The target is a DUF3617 family protein from Pseudorhodoplanes sp., and the binder is an 86-residue minibinder.

Target sequence: MKVPRGAVSIHSGCPVAPCACRATLAAMLGSLLLIRAAGAVEAVRPGQWRITTRVLMNGTTMPAEVKTRCLTAEQAGDPARTFSPEVASVNTACERLDQKLDRGRLTWRMRCRGQIDIDVAGEFNFDSPERYIATVRTKAFMAGRPVADSSAAIEGVHAGPCP

Starting binder sequence: ELTMEEKAKKLYEKFRKFKEEYEENGDFPGHLKQLLKILFMIGIENSEEVLKILDSFIEEYEKKNDEESKKYAKAYKDFKDIVKNL

Predicted starting complex, target first:
Amino acid sequence: MKVPRGAVSIHSGCPVAPCACRATLAAMLGSLLLIRAAGAVEAVRPGQWRITTRVLMNGTTMPAEVKTRCLTAEQAGDPARTFSPEVASVNTACERLDQKLDRGRLTWRMRCRGQIDIDVAGEFNFDSPERYIATVRTKAFMAGRPVADSSAAIEGVHAGPCP
Amino acid sequence: ELTMEEKAKKLYEKFRKFKEEYEENGDFPGHLKQLLKILFMIGIENSEEVLKILDSFIEEYEKKNDEESKKYAKAYKDFKDIVKNL
């Protein structure tokens, strides 16, 4: 006649039996710790984009411009390159002062020197893979005298496949 | 009777059409767009100064023999015509 139930057995974890291995100064590569920050999710969808631009020139608001742009997958995958406008002219030596893409926010600055000195600053906010808002500010000087002050407010909205 | 602001808006439409024509016909580099926008803004008030700058750019690009420089020289010449009529 068997009655006993309710014995509780507690087994602590497995002991590890270390093997005494000869210490070798092996330059074993921890090269598999490529901590790639998980690549940014593609911030920009390829395809056709509708781009609306409103420009303020010397305090005057210009009529809105609307255009389309087809982005390839390569272009959409490299927003820093794709959305950094070129300000260089062969008559003006231009340099990029900085460029930073962080968490869907791209900023850049460029400066050109020559007969006209030009400062350009851009900020692009990629709200979703299908929409961005940007500002591009331009200031120009001749012999240190301000001659132009402009800002552009830009909205891009994905509008489908490229034709 | 147009104010300077109204004149600027009207002339901006001419500049916008100029940009659009060049974009439709091919290679219009973004740096050229920014430079031409600035020259347009200056030219509203100082067209003689802009014409001198454009002549200098045209001369520099015409010295070069490559196809891209010819495109730039043509763009500056066409833009010069717009500035002459401001």

The structures and the binding effects described here are all computed; plausible as they may be, none has been measured.

Design 1: K19F and E60F

If K19F and E60F went into the starting binder together, would the complex with the target be more or less stable?

Prediction: less stable, by a plain margin.

In the parent, binder K19 on helix 1 forms a salt bridge with target E65, while binder E60 on helix 3 only grazes target N91. With both phenylalanines in place, the model gives no binding arrangement it can stand behind, so the new contacts are unknown. Phenylalanine has no charge to offer E65, and losing that pairing may be part of the cost. The two substitutions came together, so neither can be blamed alone. The starting design remains the parent.

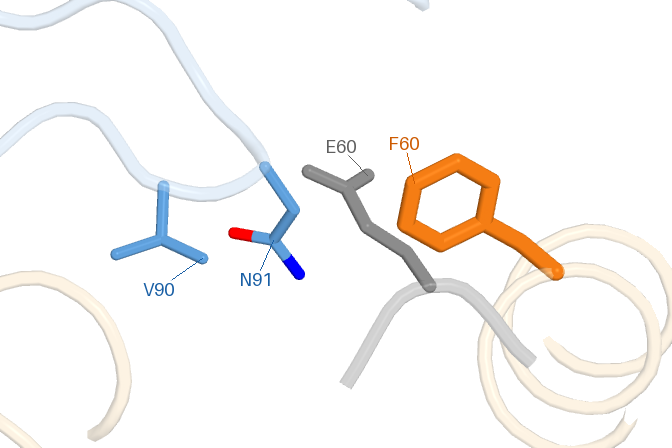
Close-up of E60F near target residues V90 and N91, with the old side chain in gray, the new one in orange and the target's residues in blue. Only one of the repeated predictions is pictured each time, with dashes for its possible hydrogen bonds; the text goes by what most predictions agree on, which may be fewer bonds.

Design 2: H31A and S56D

Tell me what H31A plus S56D does to affinity for the target.

Prediction: lowers it, by a large margin.

Binder H31 on helix 2 lies against target V87 and A88, and its side chain hydrogen-bonds to the backbone of A88. Binder S56 on helix 3 hydrogen-bonds to target Q115. Alanine is too small and nonpolar to replace the histidine's hydrogen bond, which may contribute to the predicted loss. Aspartate also brings a new negative charge to position 56, and the pair can't be separated. The variant's own pose is unreliable, so its contacts can't be read. The parent is unchanged.

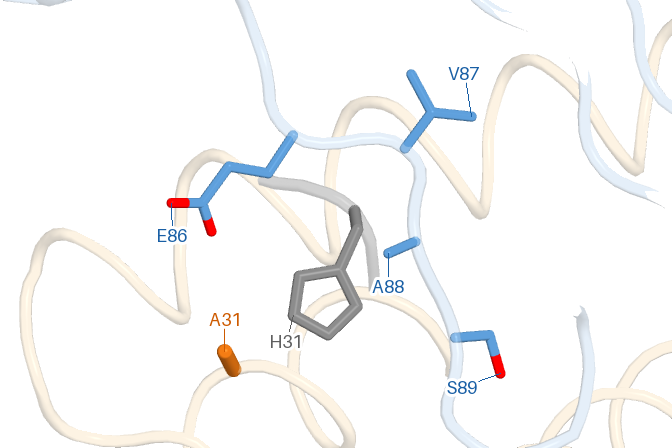
Close-up of H31A, laid onto the earlier design's pose, with target residues E86, V87, A88 and S89.

Design 3: H31W and L39W

I'd be very thankful if you could tell me whether the variant with H31W and L39W loses or gains affinity relative to the parent.

Prediction: it loses affinity, and the drop is large.

Both positions are on helix 2. Binder H31 has the contacts just described, and binder L39 sits against target I116. Tryptophan is much larger than either original side chain, so crowding is a reasonable suspicion. It stays a suspicion, because the model can't place this variant with any assurance, and two bulky changes arrived at once. The starting design is still the parent.

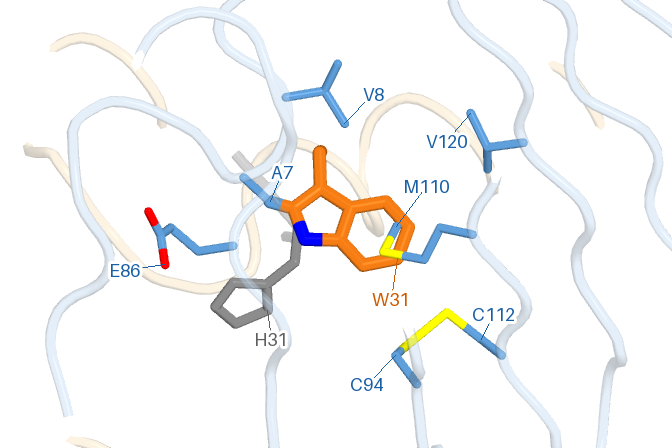
Close-up of H31W with target residues A7, V8, E86, C94, M110, C112 and V120.

Design 4: H31F, F40L and E60L

If the binder carried H31F, F40L and E60L, would its binding to the target get stronger?

Prediction: no, it would weaken instead, and by a lot.

Binder F40 on helix 2 rests on target M57 in the parent, H31 bonds to the backbone of A88, and E60 makes slight contact with N91. Phenylalanine at 31 keeps an aromatic ring but can't form the histidine's side-chain hydrogen bond, which may be one source of the loss. Leucine at 40 also gives up an aromatic ring, and leucine at 60 gives up a charge. With three substitutions and no dependable pose, the blame can't be divided. The parent stays as it was.

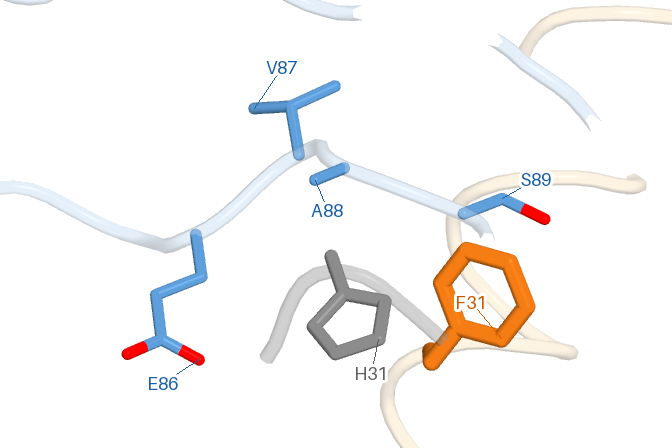
Close-up of H31F, laid onto the earlier design's pose, with target residues E86, V87, A88 and S89.

Design 5: A8L and K37M

In the computational model, does A8L with K37M tighten or loosen the complex with the target?

Prediction: it tightens the complex, by a plain margin.

On helix 1, binder A8 only brushes target M62, whereas L8 rests on both T60 and M62. On helix 2, K37 gives up its contact with target M57 and its hydrogen bond to S150; M37 touches V55 and M57 only lightly. Elsewhere, binder E60 gains a hydrogen bond to N91, while Y61 loses one to the backbone of V90. The larger nonpolar surface of leucine at 8 is a likely contributor, though K37M came with it. Both substitutions are carried forward, and this design becomes the parent.

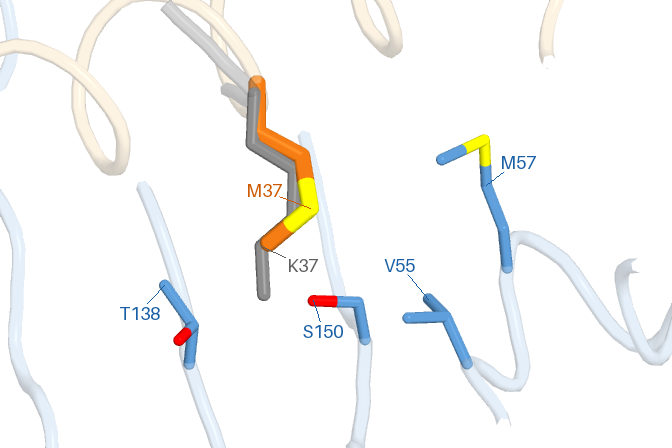
Close-up of K37M with target residues V55, M57, T138 and S150.

Design 6: R16Q and E20Q

If R16Q and E20Q went into the new parent, would the complex with the target be more or less stable?

Prediction: about equally stable.

Both residues are on helix 1. Binder R16 lies against target E65, and Q16 does the same. E20 has no lasting contact with the target, and neither does Q20. Around them, binder E13 picks up a contact with target P63, and I53 one with Q115. The simplest inference is that glutamine is long enough to preserve the contact with E65, so little changes. Neither substitution is carried forward.

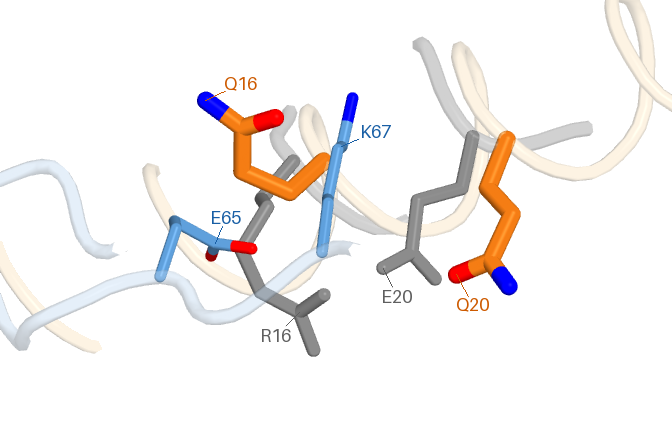
Close-up of R16Q and E20Q with target residues E65 and K67.

Design 7: H31A, Q34I and Y72L

Tell me what H31A, Q34I and Y72L together do to affinity for the target.

Prediction: raises it, by a plain margin.

Here H31 starts with its hydrogen bond to the backbone of target A88 and contacts with A88 and V90. A31 gives those up and meets M110 instead. Q34, also on helix 2, loses a hydrogen bond to T138, but I34 settles against M110 and V120. On helix 4, Y72 has no lasting target contact, and L72 just reaches S89. Isoleucine is a better chemical match than glutamine for nonpolar M110 and V120, which may explain some of the gain. H31A also appeared in a design predicted far weaker, so its effect depends on its company. All three substitutions are kept, and this is now the parent.

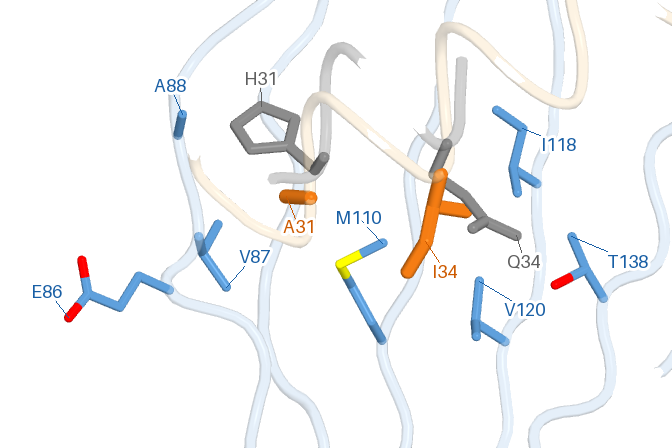
Close-up of H31A and Q34I with target residues E86, V87, A88, M110, I118, V120 and T138.

Design 8: Y12M and G30S

I'd be very thankful if you could tell me whether the variant with Y12M and G30S loses or gains affinity relative to the parent.

Prediction: it loses affinity, by a plain margin.

Binder Y12 on helix 1 sits against target M57 and M62, and M12 still touches both. On helix 2, S30 meets P85 and E86 more fully than G30 did, and its side chain hydrogen-bonds to the backbone of E86. Those local contacts alone would not suggest a loss. Elsewhere, though, binder K19 loses its salt bridge with target E65, and F40 loses its contact with M57. The missing charge pairing may matter, but which substitution disturbs it is unclear. The parent stands.

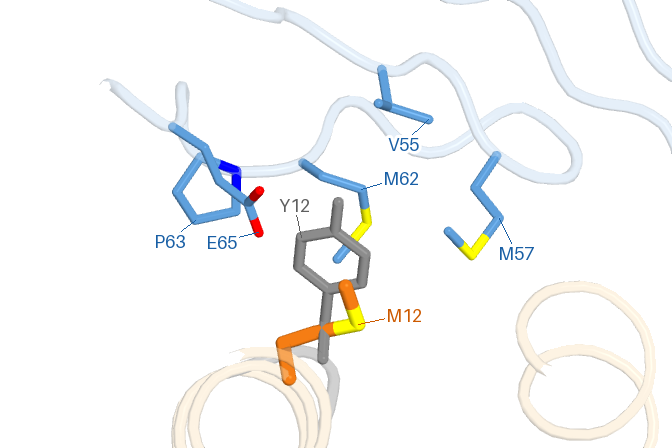
Close-up of Y12M with target residues V55, M57, M62, P63 and E65.

Design 9: R16K and I42W

If the binder carried R16K and I42W, would its binding to the target get stronger?

Prediction: no, it would weaken instead, by a large margin.

K16 keeps the contact with target E65 that R16 had. On helix 2, I42 rests on target V147, and W42 keeps that while adding M142. Yet binder E5 loses T60, L35 loses V90 and E49 loses its contact with M142. One inference is that tryptophan's bulk at 42 gains its own contact at the expense of neighboring ones. Because R16K came along, that remains unproven. Neither substitution is carried forward.

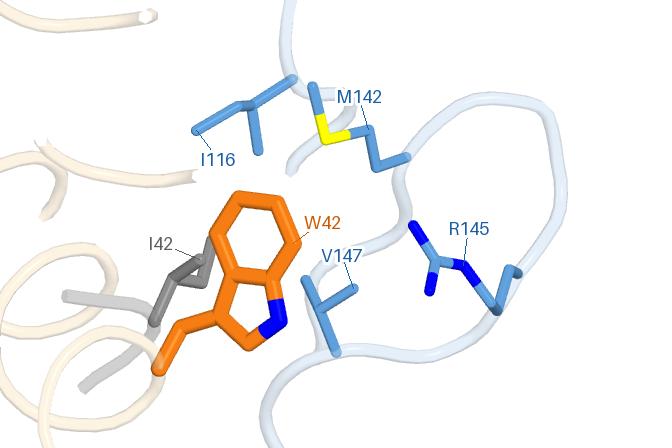
Close-up of I42W with target residues I116, M142, R145 and V147.

Design 10: Y12H and I34V

In the computational model, does Y12H with I34V tighten or loosen the complex with the target?

Prediction: it loosens the complex, by a large margin.

H12 keeps target M62 and gains contact with E65, including a hydrogen bond, but loses M57. V34 still meets M110 but no longer reaches V120. Binder L8 also loses M62, L35 loses V90 and M41 loses D149. Both new side chains are smaller than the ones they replace, so reduced nonpolar contact is a fair inference; the new hydrogen bond does not appear to make up for it. The two effects can't be separated, and the parent is unchanged.

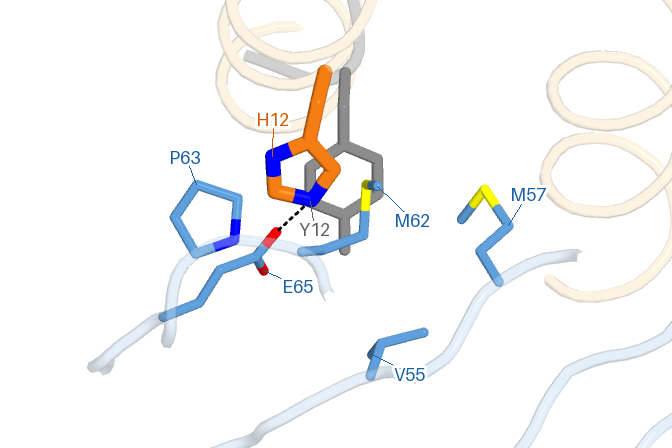
Close-up of Y12H with target residues V55, M57, M62, P63 and E65.

Design 11: Y12I and L35Q

If Y12I and L35Q went into the binder, would the complex with the target be more or less stable?

Prediction: less stable, by a large margin.

In the parent, binder Y12 covers target M57 and M62, and binder L35 on helix 2 rests on V90. The model offers no trustworthy placement for the variant, so its new contacts stay unknown. Polar glutamine is a poorer match than leucine for nonpolar V90, which may play a part. Isoleucine at 12 also removes an aromatic ring, and nothing here isolates either change. The parent remains in place.

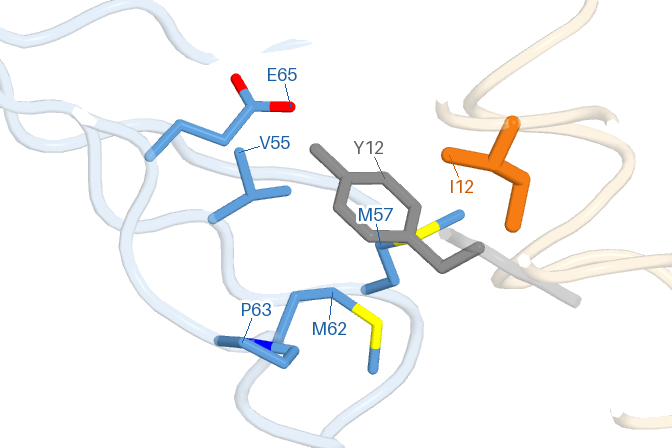
Close-up of Y12I, laid onto the earlier design's pose, with target residues V55, M57, M62, P63 and E65.

Design 12: I38F and E60D

Tell me what I38F plus E60D does to affinity for the target.

Prediction: lowers it, by a large margin.

Binder I38 on helix 2 touches target I118, T138, A140 and A148. F38 holds on to I118 and T138 but loses both alanines. D60 loses the slight touch that E60 had with N91. The whole binder also shifts on the target, and L35 and F40 lose their contacts with V90 and M57. Phenylalanine may simply be too large for this spot, though E60D accompanies it. The parent is kept.

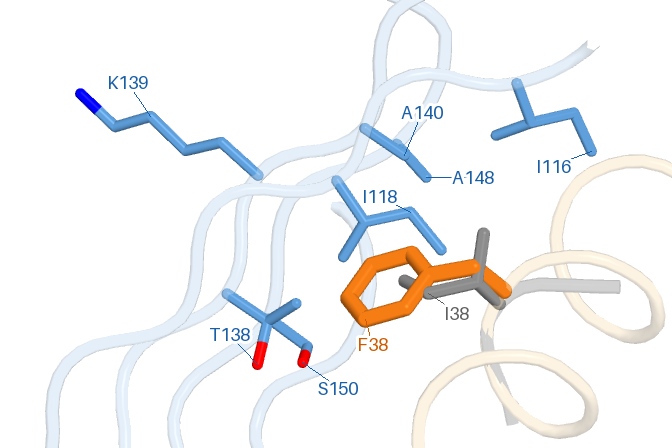
Close-up of I38F with target residues I116, I118, T138, K139, A140, A148 and S150.

Design 13: E5A and K9R

I'd be very thankful if you could tell me whether the variant with E5A and K9R loses or gains affinity relative to the parent.

Prediction: neither gain nor loss.

On helix 1, A5 barely reaches target T60, where E5 had fuller contact. R9 keeps K9's contacts with M62 and P63, and its side chain adds a hydrogen bond to the backbone of T61. Binder M41 loses D149. A small gain at 9 may offset a small loss at 5, but the pair can't show this directly. Neither substitution is carried forward.

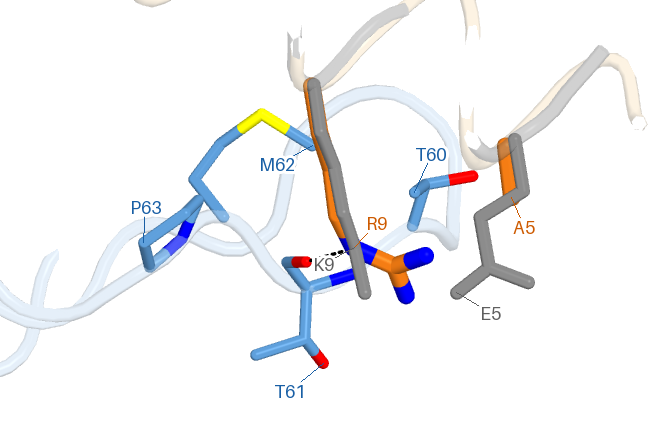
Close-up of K9R and E5A with target residues T60, T61, M62 and P63.

Design 14: I38V and A75I

If the binder carried I38V and A75I, would its binding to the target get stronger?

Prediction: yes, it would get stronger, by a plain margin.

V38 gives up target T138 and A148, keeps I118 and A140, and gains I116. Binder M37 now takes up contact with T138, and Y76 on helix 4 hydrogen-bonds to N91. L35 loses V90. Valine is slightly smaller than isoleucine yet still nonpolar, which may suit this surface. A75, on helix 4, has no lasting target contact before or after the change, so the contacts don't reveal its share. Both substitutions are carried forward, and this design becomes the parent.

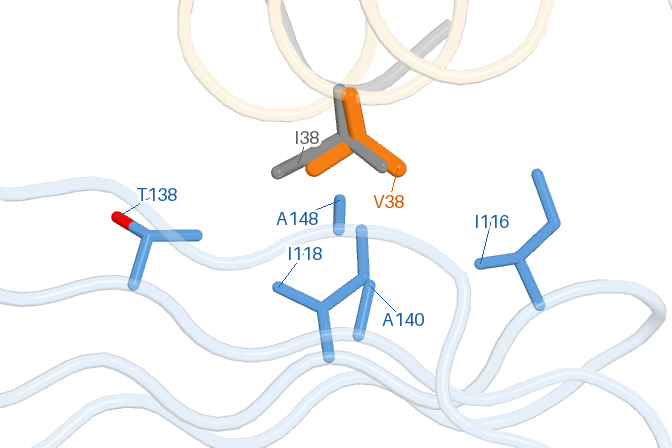
Close-up of I38V with target residues I116, I118, T138, A140 and A148.

Design 15: R16Q and L32A

In the computational model, does R16Q with L32A tighten or loosen the complex with the target?

Prediction: it loosens the complex, by a plain margin.

Q16 stays against target E65 and adds a hydrogen bond to it. On helix 2, L32 has only a slight touch on V90, and A32 has none. Binder M37 gains M57, I53 gains I116 and S56 gains a hydrogen bond to Q115, while E60 loses its hydrogen bond to N91. These contacts don't clearly explain the loss; the smaller nonpolar side chain at 32 is one possible contributor. The parent is kept.

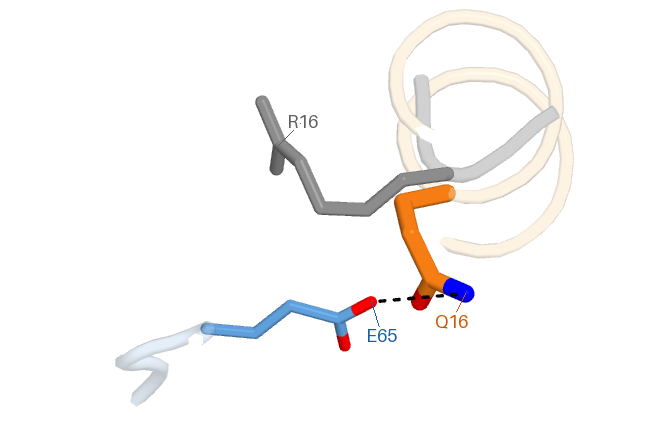
Close-up of R16Q with target residue E65.

The overall best

The best design is the parent from design 14, carrying A8L, H31A, Q34I, K37M, I38V, Y72L and A75I. It is predicted to bind far better than the starting design.

Final binder sequence: ELTMEEKLKKLYEKFRKFKEEYEENGDFPGALKILLMVLFMIGIENSEEVLKILDSFIEEYEKKNDEESKKLAKIYKDFKDIVKNL

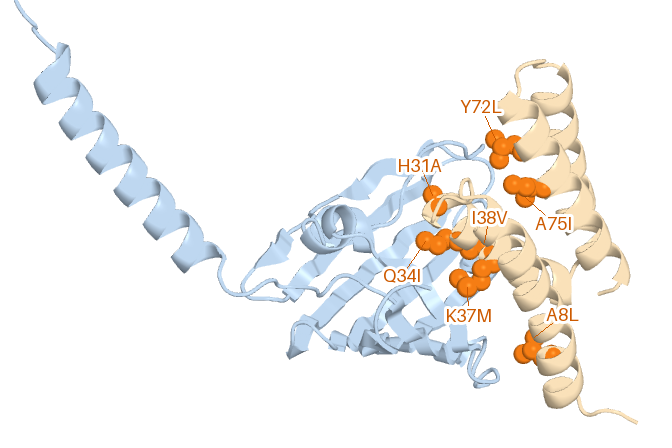
The whole final complex, with the target in pale blue, the binder in pale orange and the side chains that differ from the start shown as orange spheres.

What this target wants from a binder

The predictions favor a nonpolar center on helix 2. Binder I34 meets target M110 and V120, and V38 meets I116, I118 and A140. Medium-sized nonpolar side chains look best here: phenylalanine at 38 and valine at 34 each appear in designs predicted far weaker, though never alone. L39, F40, M41 and I42 extend this surface, and tryptophan at 39 or 42 looks risky with the same caution.

On helix 1, the predictions favor leucine at 8, against T60 and M62, and tyrosine at 12, against V55, M57 and M62. Methionine, histidine and isoleucine at 12 all come with predicted losses, each alongside another change.

Charge belongs at the edges. Binder K19 pairs with target E65, E23 with K67 and E49 with R145, and keeping those pairings is sensible. Position 16 is more forgiving: glutamine beside E65 is neutral in one pairing and weaker in another.

Position 31 depends on context. Alanine works alongside Q34I and Y72L but not alongside S56D, while the designs with tryptophan or phenylalanine there fare badly. In the final model, the backbone at 30 and 31 hydrogen-bonds to the backbone of target E86.

Finally, a new contact is no guarantee. Several designs gain a hydrogen bond or a larger contact and are still predicted to bind less well, so each substitution is best judged by what it does to the whole interface.